# Shaping a nanobody against the regulatory protein zeste

The starting design is a 123-residue nanobody modelled with all three of its binding loops, CDR1, CDR2 and CDR3, resting on a largely helical surface. Its target is the regulatory protein zeste from Bicyclus anynana, possibly just one domain of it. All structures and outcomes here are computed, and none has been tested by experiment.

Target sequence: MNSTSKAAPMNKYEAMQLVRLVAASAALTTKNTNATNNKRKEEAWRTITAEFNAKTSGIPRSSSQLRLKWENLKKNARKRSARIRSGLKTGKVYFPPDEVLDKVASLLRSIQHTTPQHSIKRIERLEEEKCKARILRDNALADYLNAKKRKIDQENVEKEIVLAKLKVELENAKLENLKLRRDLNLSE

Starting nanobody: QVQLVETGGGLVQAGGSLRLSCAASGSLDSIDMMGWFRQAPGKEREFVATIIWFGSVTYYADSVKGRFTISRDNGKNMVYLQMHSLKPEDTAIYYCAASNSFVRSDAEYYDYWGQGTQVTVSS

Structure prediction before any mutation:
């Protein structure tokens, strides 16, 4: 029932190739939408479709399938951007990376010539710096604890030596006592 | 890892022309944008021009439109900035920059930077 044109969702490589082909198209990255632009957009999609199918090893896709996928990628990138903005307002800074949707978001910002309300790249850099600082603190703590353990181990060895010496001294004292008892004919 | 090396800077008279070159090397597969920025003494780094690395779509700062042309030669991994009708206010250190994302003028989104080349335009 389902044709090959509906069989497989795009993998990450295919989606990235589509995004790059759209980015390289002047017809698809301008703001103008007059009737002449619609003809140029149709021609651009034919070109993108041919190049996409030549570059990927999957099942060939139609122009309409690639256009639909592009619309869905834009929709999902806009939704992701809105979630990130909402999370930043509530102090939630971590979002799992999505390489494809982040690329689409960057392309959409580039087309609209807009700057994000919060610099996602600055936030990512700050998070990386926080992780590096935690690693440095954890390593310093580990070094301190290892040095403390070595000191305790050394103290334990020293105590074992003292104990061994005391055991010999006690045995010698016991032997001396026995000798003195024998010499004085005590019964012992 | 991407290295960018600028050449072609120098001293030129107002109204003159100059061509900057940027040689790119390293892991270029993930680069989306290549561009030029400039920084005059005491000023913030300013966008000049950018191009999609694998295409011909370009963007320019308003201050250089019609005078500057950005181009690329991916066979040589080169990006060029052809400058005409130079003015004393074009005097700056010019930096080549590359990004793993689609950006225009926002320097924060450029991941790799060259060391810069000085352009001085005398009146």
């Amino acid at each position: 029932m389902n044709s090959t044109s509906k069989a497989a969702p795009m993998n990450k490589y295919e989606a990235m190739q589509l995004v790059r082909l759209v980015a390289a198209s002047a017809a698809l990255t301008t703001k103008n939408t007059n009737a002449t632009n619609n003809k140029r957009k149709e021609e651009a999609w034919r070109t993108i479709t041919a190049e996409f199918n030549a570059k990927t090893s999957g099942i060939p896709r139609s122009s309409s399938q690639l256009r639909l996928k592009w619309e869905n990628l834009k929709k999902n990138a806009r939704k992701r951007s809105a979630r990130i903005r909402s999370g930043l307002k509530t102090g939630k800074v971590y979002f799992p990376p999505d390489e494809v949707l982040d690329k689409v978001a960057s392309l959409l910002r580039s087309i609209q010539h807009t700057t994000p309300q919060h610099s996602i790249k600055r936030i990512e850099r700050l998070e990386e710096e926080k992780c590096k600082a935690r690693i440095l603190r954890d390593n310093a703590l580990a070094d301190y604890l290892n040095a403390k353990k070595r000191k305790i181990d050394q103290e334990n060895v020293e105590k074992e030596i003292v104990l061994a010496k005391l055991k010999v001294e006690l045995e010698n004292a016991k032997l001396e006592n026995l000798k003195l008892r024998r010499d004085l004919n005590l019964s012992e | 890892q991407v290295q960018l090396v600028e050449t072609g800077g120098g001293l030129v008279q107002a109204g003159g022309s100059l061509r900057l070159s940027c040689a790119a090397s390293g892991s270029l597969d993930s680069i989306d944008m290549m561009g030029w920025f400039r920084q005059a003494p005491g000023k913030e780094r300013e966008f000049v021009a950018t191009i999609i690395w694998f295409g011909s779509v370009t963007y320019y700062a308003d201050s250089v439109k019609g005078r500057f042309t950005i181009s690329r030669d991916n066979g040589k991994n080169m990006v060029y900035l052809q400058m005409h009708s130079l003015k004393p206010e074009d005097t700056a250190i010019y930096y080549c920059a590359a990004s793993n994302s689609f950006v225009r003028s926002d320097a924060e989104y450029y991941d790799y930077w060259g060391q810069g080349t000085q352009v001085t335009v005398s009146s």

Residues are numbered sequentially along each chain, without an antibody numbering scheme. The nanobody's Asp32, in CDR1, forms salt bridges with the target's Arg20 and Lys103. In CDR2, Ile52, Phe54 and Val57 lie against the target's Ala23, Ala24 and Ala26, respectively. CDR3 sets Phe102 between two target helices and extends Glu108 and Asp111 to the target's Arg125 and Lys121.

Every substitution is in the nanobody, and each candidate is made from the running best, initially the starting design.

## The three loops around the target's Arg20 and Ser110

What does Y59R do in CDR2, where tyrosine only grazes the target's Ser110? Predicted binding is sharply reduced, and the candidate has no reliable placement on the target. So faint an original contact does not explain so large a loss.

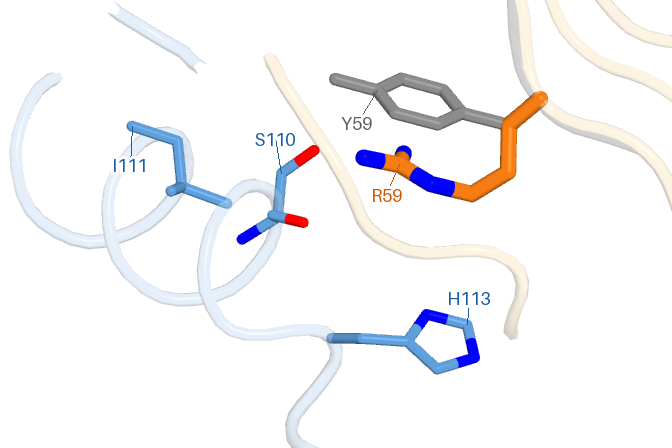
Y59R with the target's Ser110, Ile111 and His113; in the close-ups, the old side chain is gray, the new one orange and target residues blue. Throughout, dashed lines are the polar contacts of just the one model drawn; only those that persist from model to model count as bonds in the text.

How does S30Q/R104S fare? Ser30 in CDR1 brushes the target's Arg20 and Lys103, while Arg104 in CDR3 hydrogen-bonds to the Ser110 backbone and to His113, against which it also packs. The candidate underperforms badly in silico, leaving its pose uncertain. Serine is probably too short to replace arginine's contacts, though Gln30 may contribute to the loss.

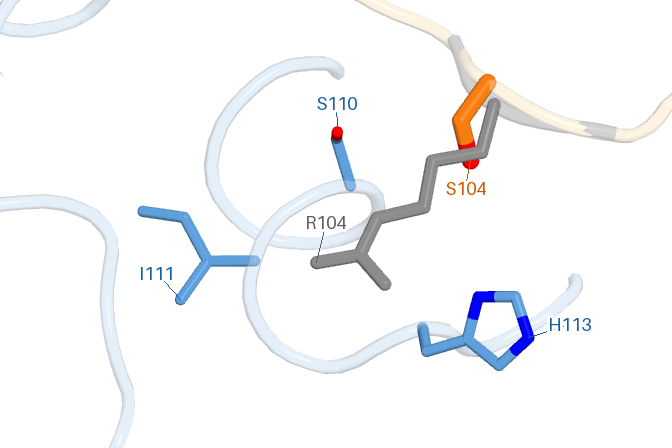
R104S beside the target's Ser110, Ile111 and His113.

What comes of D29Y/I52F, when Asp29 in CDR1 only skims the target's Arg20 and Ile52 rests on its Ala23? The pair comes out behind in the prediction, with no dependable binding geometry. A ring at 52 may crowd the helix, or the lost negative charge near Arg20 may matter.

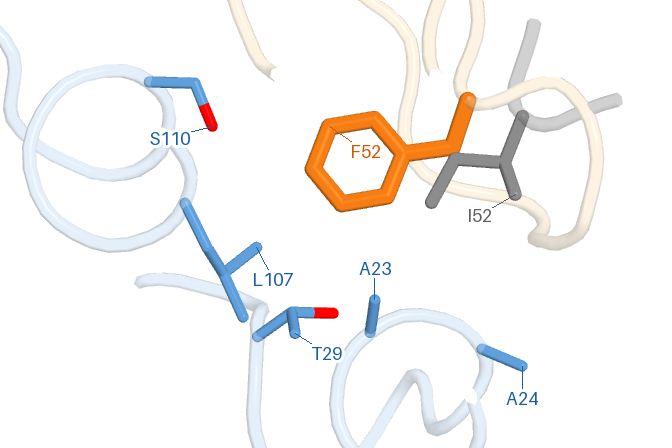
I52F among the target's Ala23, Ala24, Thr29, Leu107 and Ser110.

What is the effect of Y59Q/N100E? Tyr59 lies at the fringe of the target's Ser110, and Asn100 in CDR3 makes a backbone hydrogen bond with the target's Lys103. This candidate is predicted to bind more weakly, and its position is unresolved. Backbone bonds can survive a side-chain change, so the contacts offer no clear explanation.

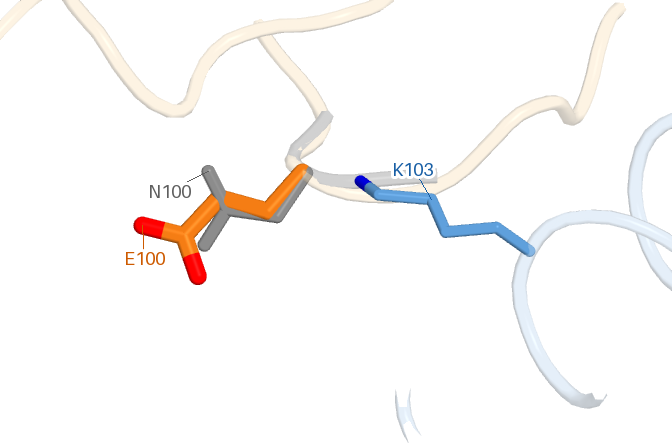
N100E next to the target's Lys103.

What happens with S30K/F54K, given that Ser30 lightly touches the target's Arg20 and Lys103 and Phe54 lies on its Arg20 and Ala24? The combination is predicted to be strongly deleterious, and no trustworthy pose emerges. It removes an aromatic surface and adds two positive charges near basic target residues, either of which could be costly.

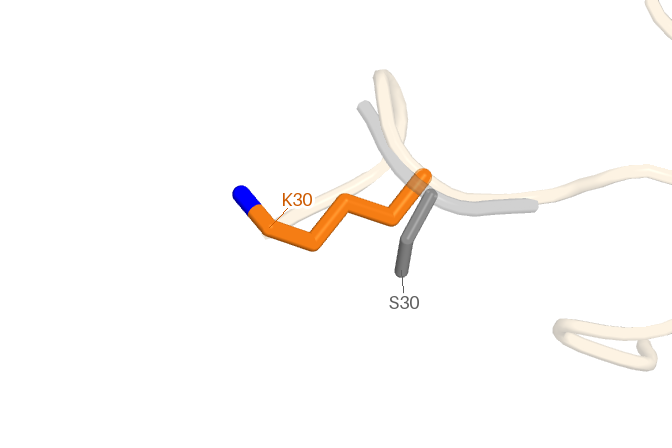
S30K, with no target residue near enough to be drawn.

## CDR3 and its neighbours along the target's helices

Where does N100D/F102R lead? Asn100 has its backbone bond with the target's Lys103, while Phe102 nestles against Ala23, Lys103, Ser106 and Leu107 and makes a backbone hydrogen bond with Ser106. The candidate falls far behind in the prediction and cannot be placed with confidence. Arginine plausibly suits this partly nonpolar site poorly, although Asp100 is not tested separately.

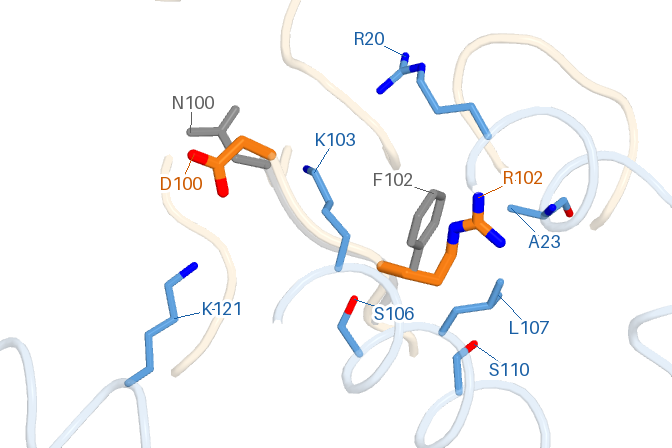
F102R and N100D with target residues including Ala23, Lys103, Ser106, Leu107 and Lys121.

What about F102Q alone, which replaces that same ring between the target's Ala23 and Leu107? Predicted binding drops steeply, and the pose becomes uncertain. This time the loss belongs to one position. A flexible, polar glutamine presumably cannot supply the broad nonpolar face that phenylalanine presents to both helices.

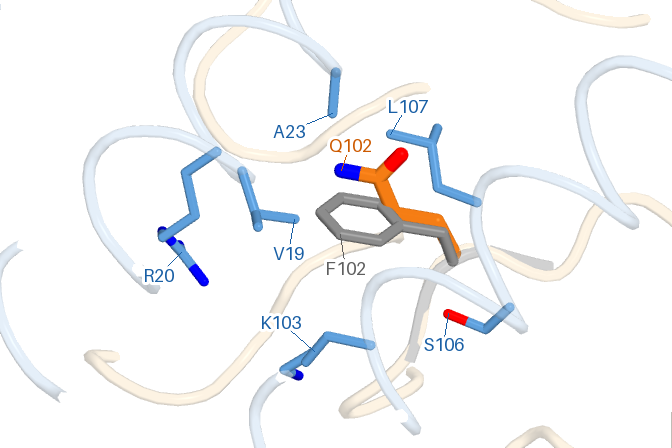
F102Q amid the target's Val19, Arg20, Ala23, Lys103, Ser106 and Leu107.

How does I52F/R104Y compare, replacing the isoleucine on the target's Ala23 and the arginine bonded to its Ser110 and His113? It underperforms by a wide margin in silico, without a settled pose. Both candidates carrying Phe52 lose ground, which fits crowding at the helix, but neither isolates it, and tyrosine's own effect is unknown here.

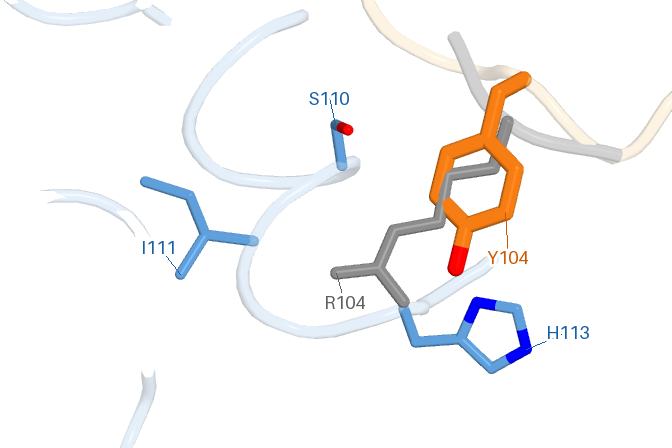
R104Y near the target's Ser110, Ile111 and His113.

What follows from D32K/R104L? Asp32 pairs with the target's Arg20 and Lys103, and Arg104 hydrogen-bonds to its Ser110 and His113. The candidate is predicted to bind much more weakly, and its placement is unreliable. Lysine likely turns attraction into repulsion, while a leucine side chain cannot form hydrogen bonds.

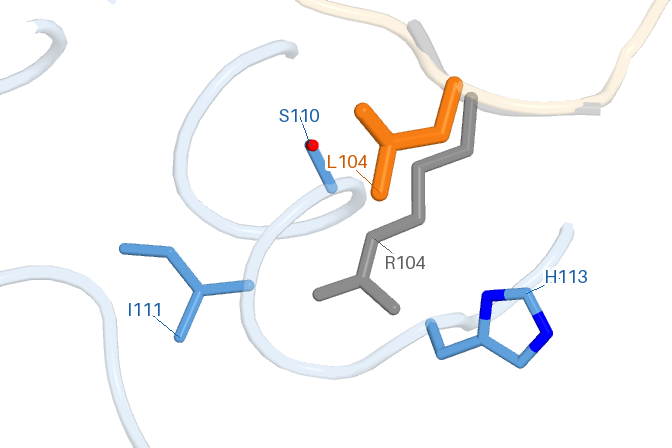
R104L alongside the target's Ser110, Ile111 and His113.

What does F102I/E108Y bring, changing the ring by the target's Leu107 and the CDR3 glutamate paired with its Arg125? Predicted binding is greatly reduced, with no convincing arrangement of the two chains. Isoleucine is nonpolar but may have the wrong shape, and tyrosine cannot keep the salt bridge.

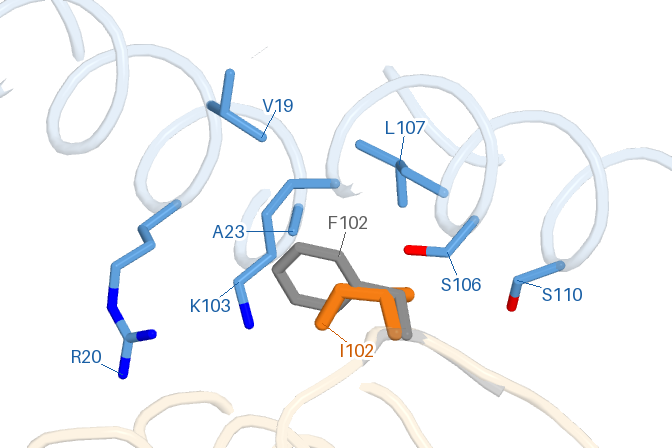
F102I with target residues including Ala23, Lys103, Ser106 and Leu107.

How does F54Q/R104S turn out, when Phe54 covers the target's Arg20 and Ala24 and Arg104 reaches its Ser110 and His113? It comes out far behind in the prediction, its pose in doubt. Shrinking both side chains probably strips packing from two separate parts of the interface.

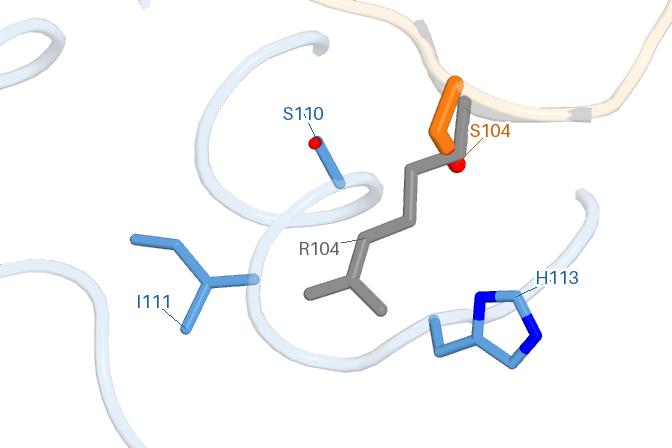
R104S shown with the target's Ser110, Ile111 and His113.

And D29S/R104F, which alters the aspartate just touching the target's Arg20 and the arginine against its His113? This pair is predicted to be deleterious and yields no reliable pose. Phenylalanine offers bulk but no hydrogen-bonding group, which may matter, as may the lost charge at 29. The starting design is still the running best.

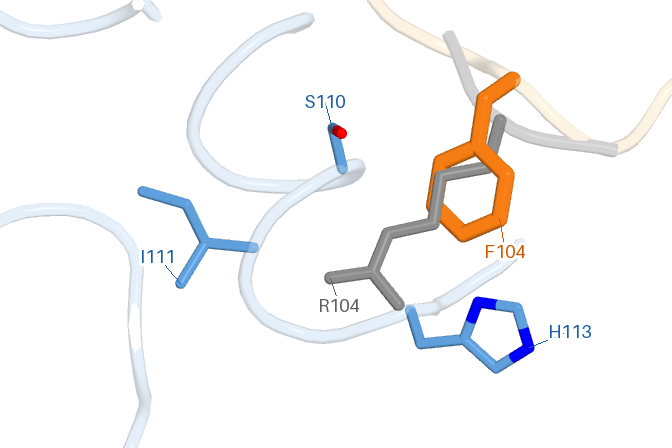
R104F by the target's Ser110, Ile111 and His113.

## The middle of CDR3

What does V103D change, at a CDR3 valine that scarcely meets the target's Ser110? The candidate outperforms the starting design by a wide margin in silico and becomes the running best. Asp103 packs against the target's Ser106 and forms a salt bridge with Arg109.

Nearby, the nanobody's Phe102 and Arg104 gain hydrogen bonds with Ser110, and its Tyr109 trades packing on the target's Pro116 for packing on Arg109. The likely reason for the gain is that an underused position now complements a positive charge, helping the loop settle against the helix.

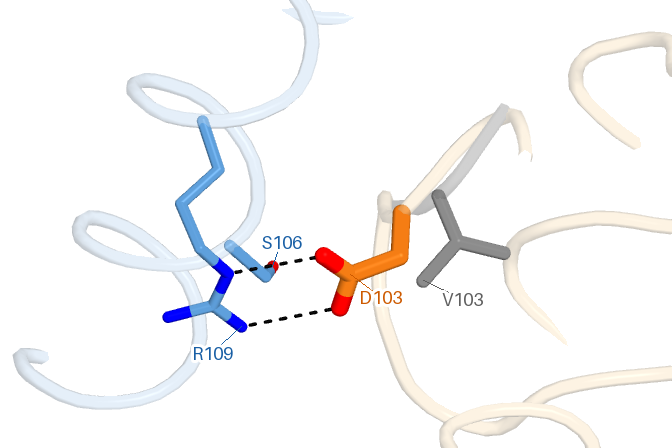
V103D with the target's Ser106 and Arg109.

What does F102V do in this new setting? Phe102 now touches the target's Arg20, Ala23, Lys103, Ser106 and Leu107, with backbone hydrogen bonds to Ser106 and Ser110. Predicted binding is heavily reduced, and the pose is no longer dependable. Valine is probably too small to span the site, suggesting that nonpolar character alone is insufficient.

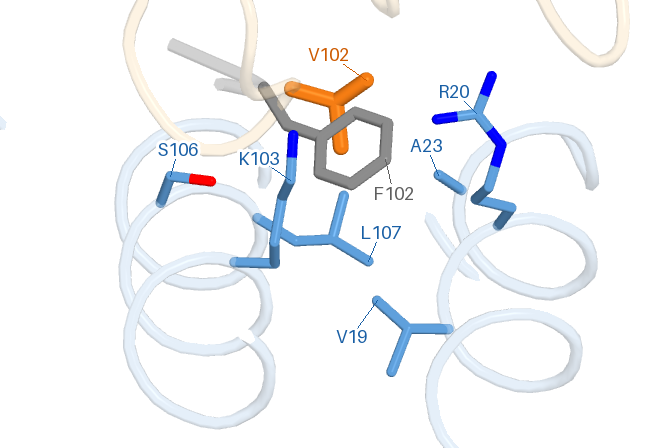
F102V among the target's Val19, Arg20, Ala23, Lys103, Ser106 and Leu107.

How does F54Y/R104Y perform? Phe54 sits on the target's Arg20 and Ala24, while Arg104 hydrogen-bonds to Ser110 and leans on His113. The candidate is predicted to bind more tightly, so both tyrosines join Asp103 in the running best.

Tyr54 keeps the same partners, and Tyr104 packs on Ser110 and hydrogen-bonds to His113. The nanobody's Ile52 gains contact with Ala24 and its Tyr109 moves from Arg109 back to Pro116, while Phe102 loses its Arg20 contact and Ser110 bond. Tyrosine may suit 104 by combining bulk with a polar tip. Its earlier loss came with Phe52 and without Asp103, so context appears important, and neither tyrosine can take sole credit.

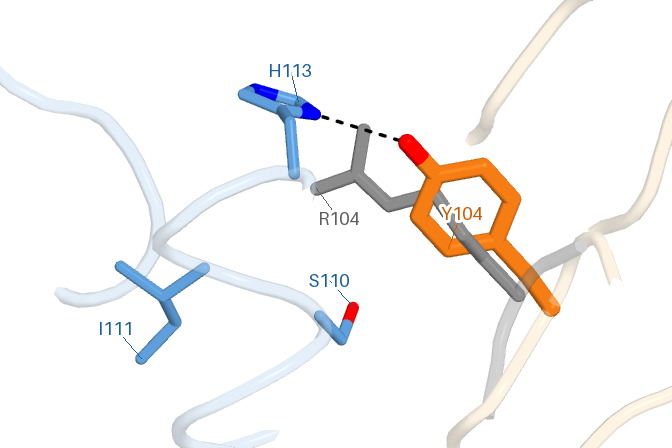
R104Y shown with the target's Ser110, Ile111 and His113.

## The flanks of the interface

What results from D32P/S101G? Asp32 bridges the target's Arg20 and Lys103, and Ser101 in CDR3 brushes its Lys103 and Ser106. The candidate trails the running best badly in the prediction, with no secure placement. Losing the salt bridges is a plausible cause, although proline and glycine could also disturb the loops' shapes.

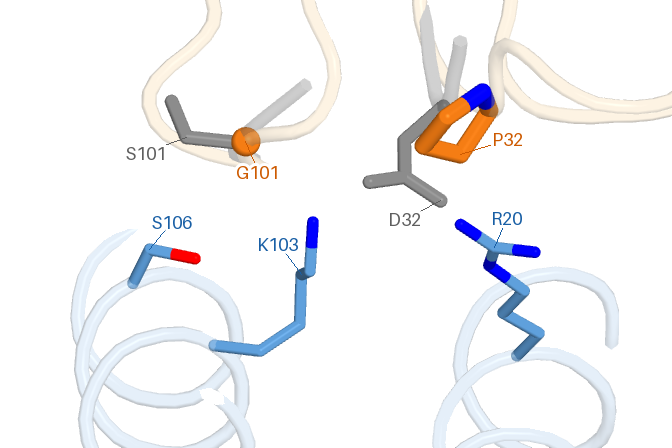
D32P and S101G with the target's Arg20, Lys103 and Ser106.

What is the outcome of Y59R/Y109E? Tyr59 grazes the target's Thr29, Ser110 and His113, while Tyr109 in CDR3 packs on Pro116, Ser119 and Lys121 and hydrogen-bonds to Ser119. The pair is predicted to be beneficial, and both substitutions are kept.

Arg59 hydrogen-bonds to the backbones of Thr29 and Ser110 and to the Ser110 side chain. Glu109 retains the Pro116 and Lys121 packing and the Ser119 bond, adding a backbone hydrogen bond with Lys121. The nanobody's Asp103 and Asp106 also gain contact with Pro116. Glutamate may suit these basic surroundings, though it makes no salt bridge. Since Y59R alone was strongly deleterious in the starting prediction, its fit presumably depends on Glu109 or the substitutions already adopted.

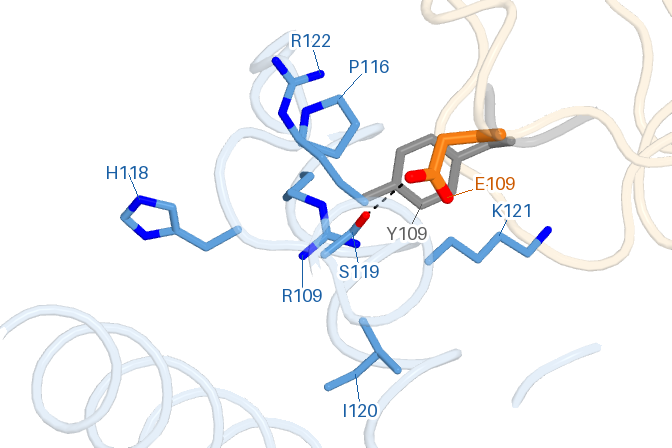
Y109E with target residues including Pro116, Ser119, Lys121 and Arg122.

## What the target asks of a binder

The best design overall carries F54Y/Y59R/V103D/R104Y/Y109E. It comes out far ahead of the starting design in the prediction, with a confidently modelled interface.

Final nanobody: QVQLVETGGGLVQAGGSLRLSCAASGSLDSIDMMGWFRQAPGKEREFVATIIWYGSVTRYADSVKGRFTISRDNGKNMVYLQMHSLKPEDTAIYYCAASNSFDYSDAEEYDYWGQGTQVTVSS

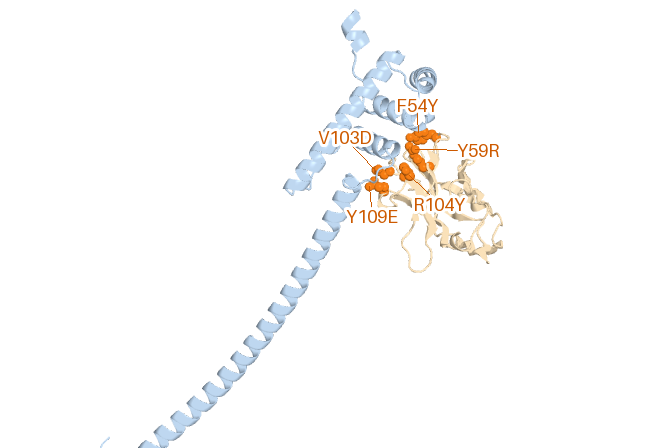
The whole final complex, with the target pale blue, the nanobody pale orange and side chains that differ from the start as orange spheres.

The predictions favor a large aromatic side chain at binder position 102, between the target's Ala23 and Leu107, with acidic residues around it. Asp103, facing the target's Arg109, is the only substitution shown to help on its own. The binder's Asp32 pairs with Arg20 and Lys103, its Glu108 with Arg122 and Arg125, and its Asp111 with Lys121, though none of these three is tested singly.

Around this core, the favored binder keeps Ile52 and a ring at 54 against the target's Ala24, and Tyr104 against Ser110 and His113. Its Arg59 reaches backbone groups of Thr29 and Ser110, and its Glu109 meets Ser119 and Lys121. Arg59 and Tyr104 are supported only in combination with other substitutions.

The clearest thing to avoid is a smaller or polar replacement for Phe102. Paired substitutions also argue, less firmly, against removing Asp32, placing lysines near the target's Arg20, enlarging Ile52, or giving position 104 a short or purely nonpolar side chain.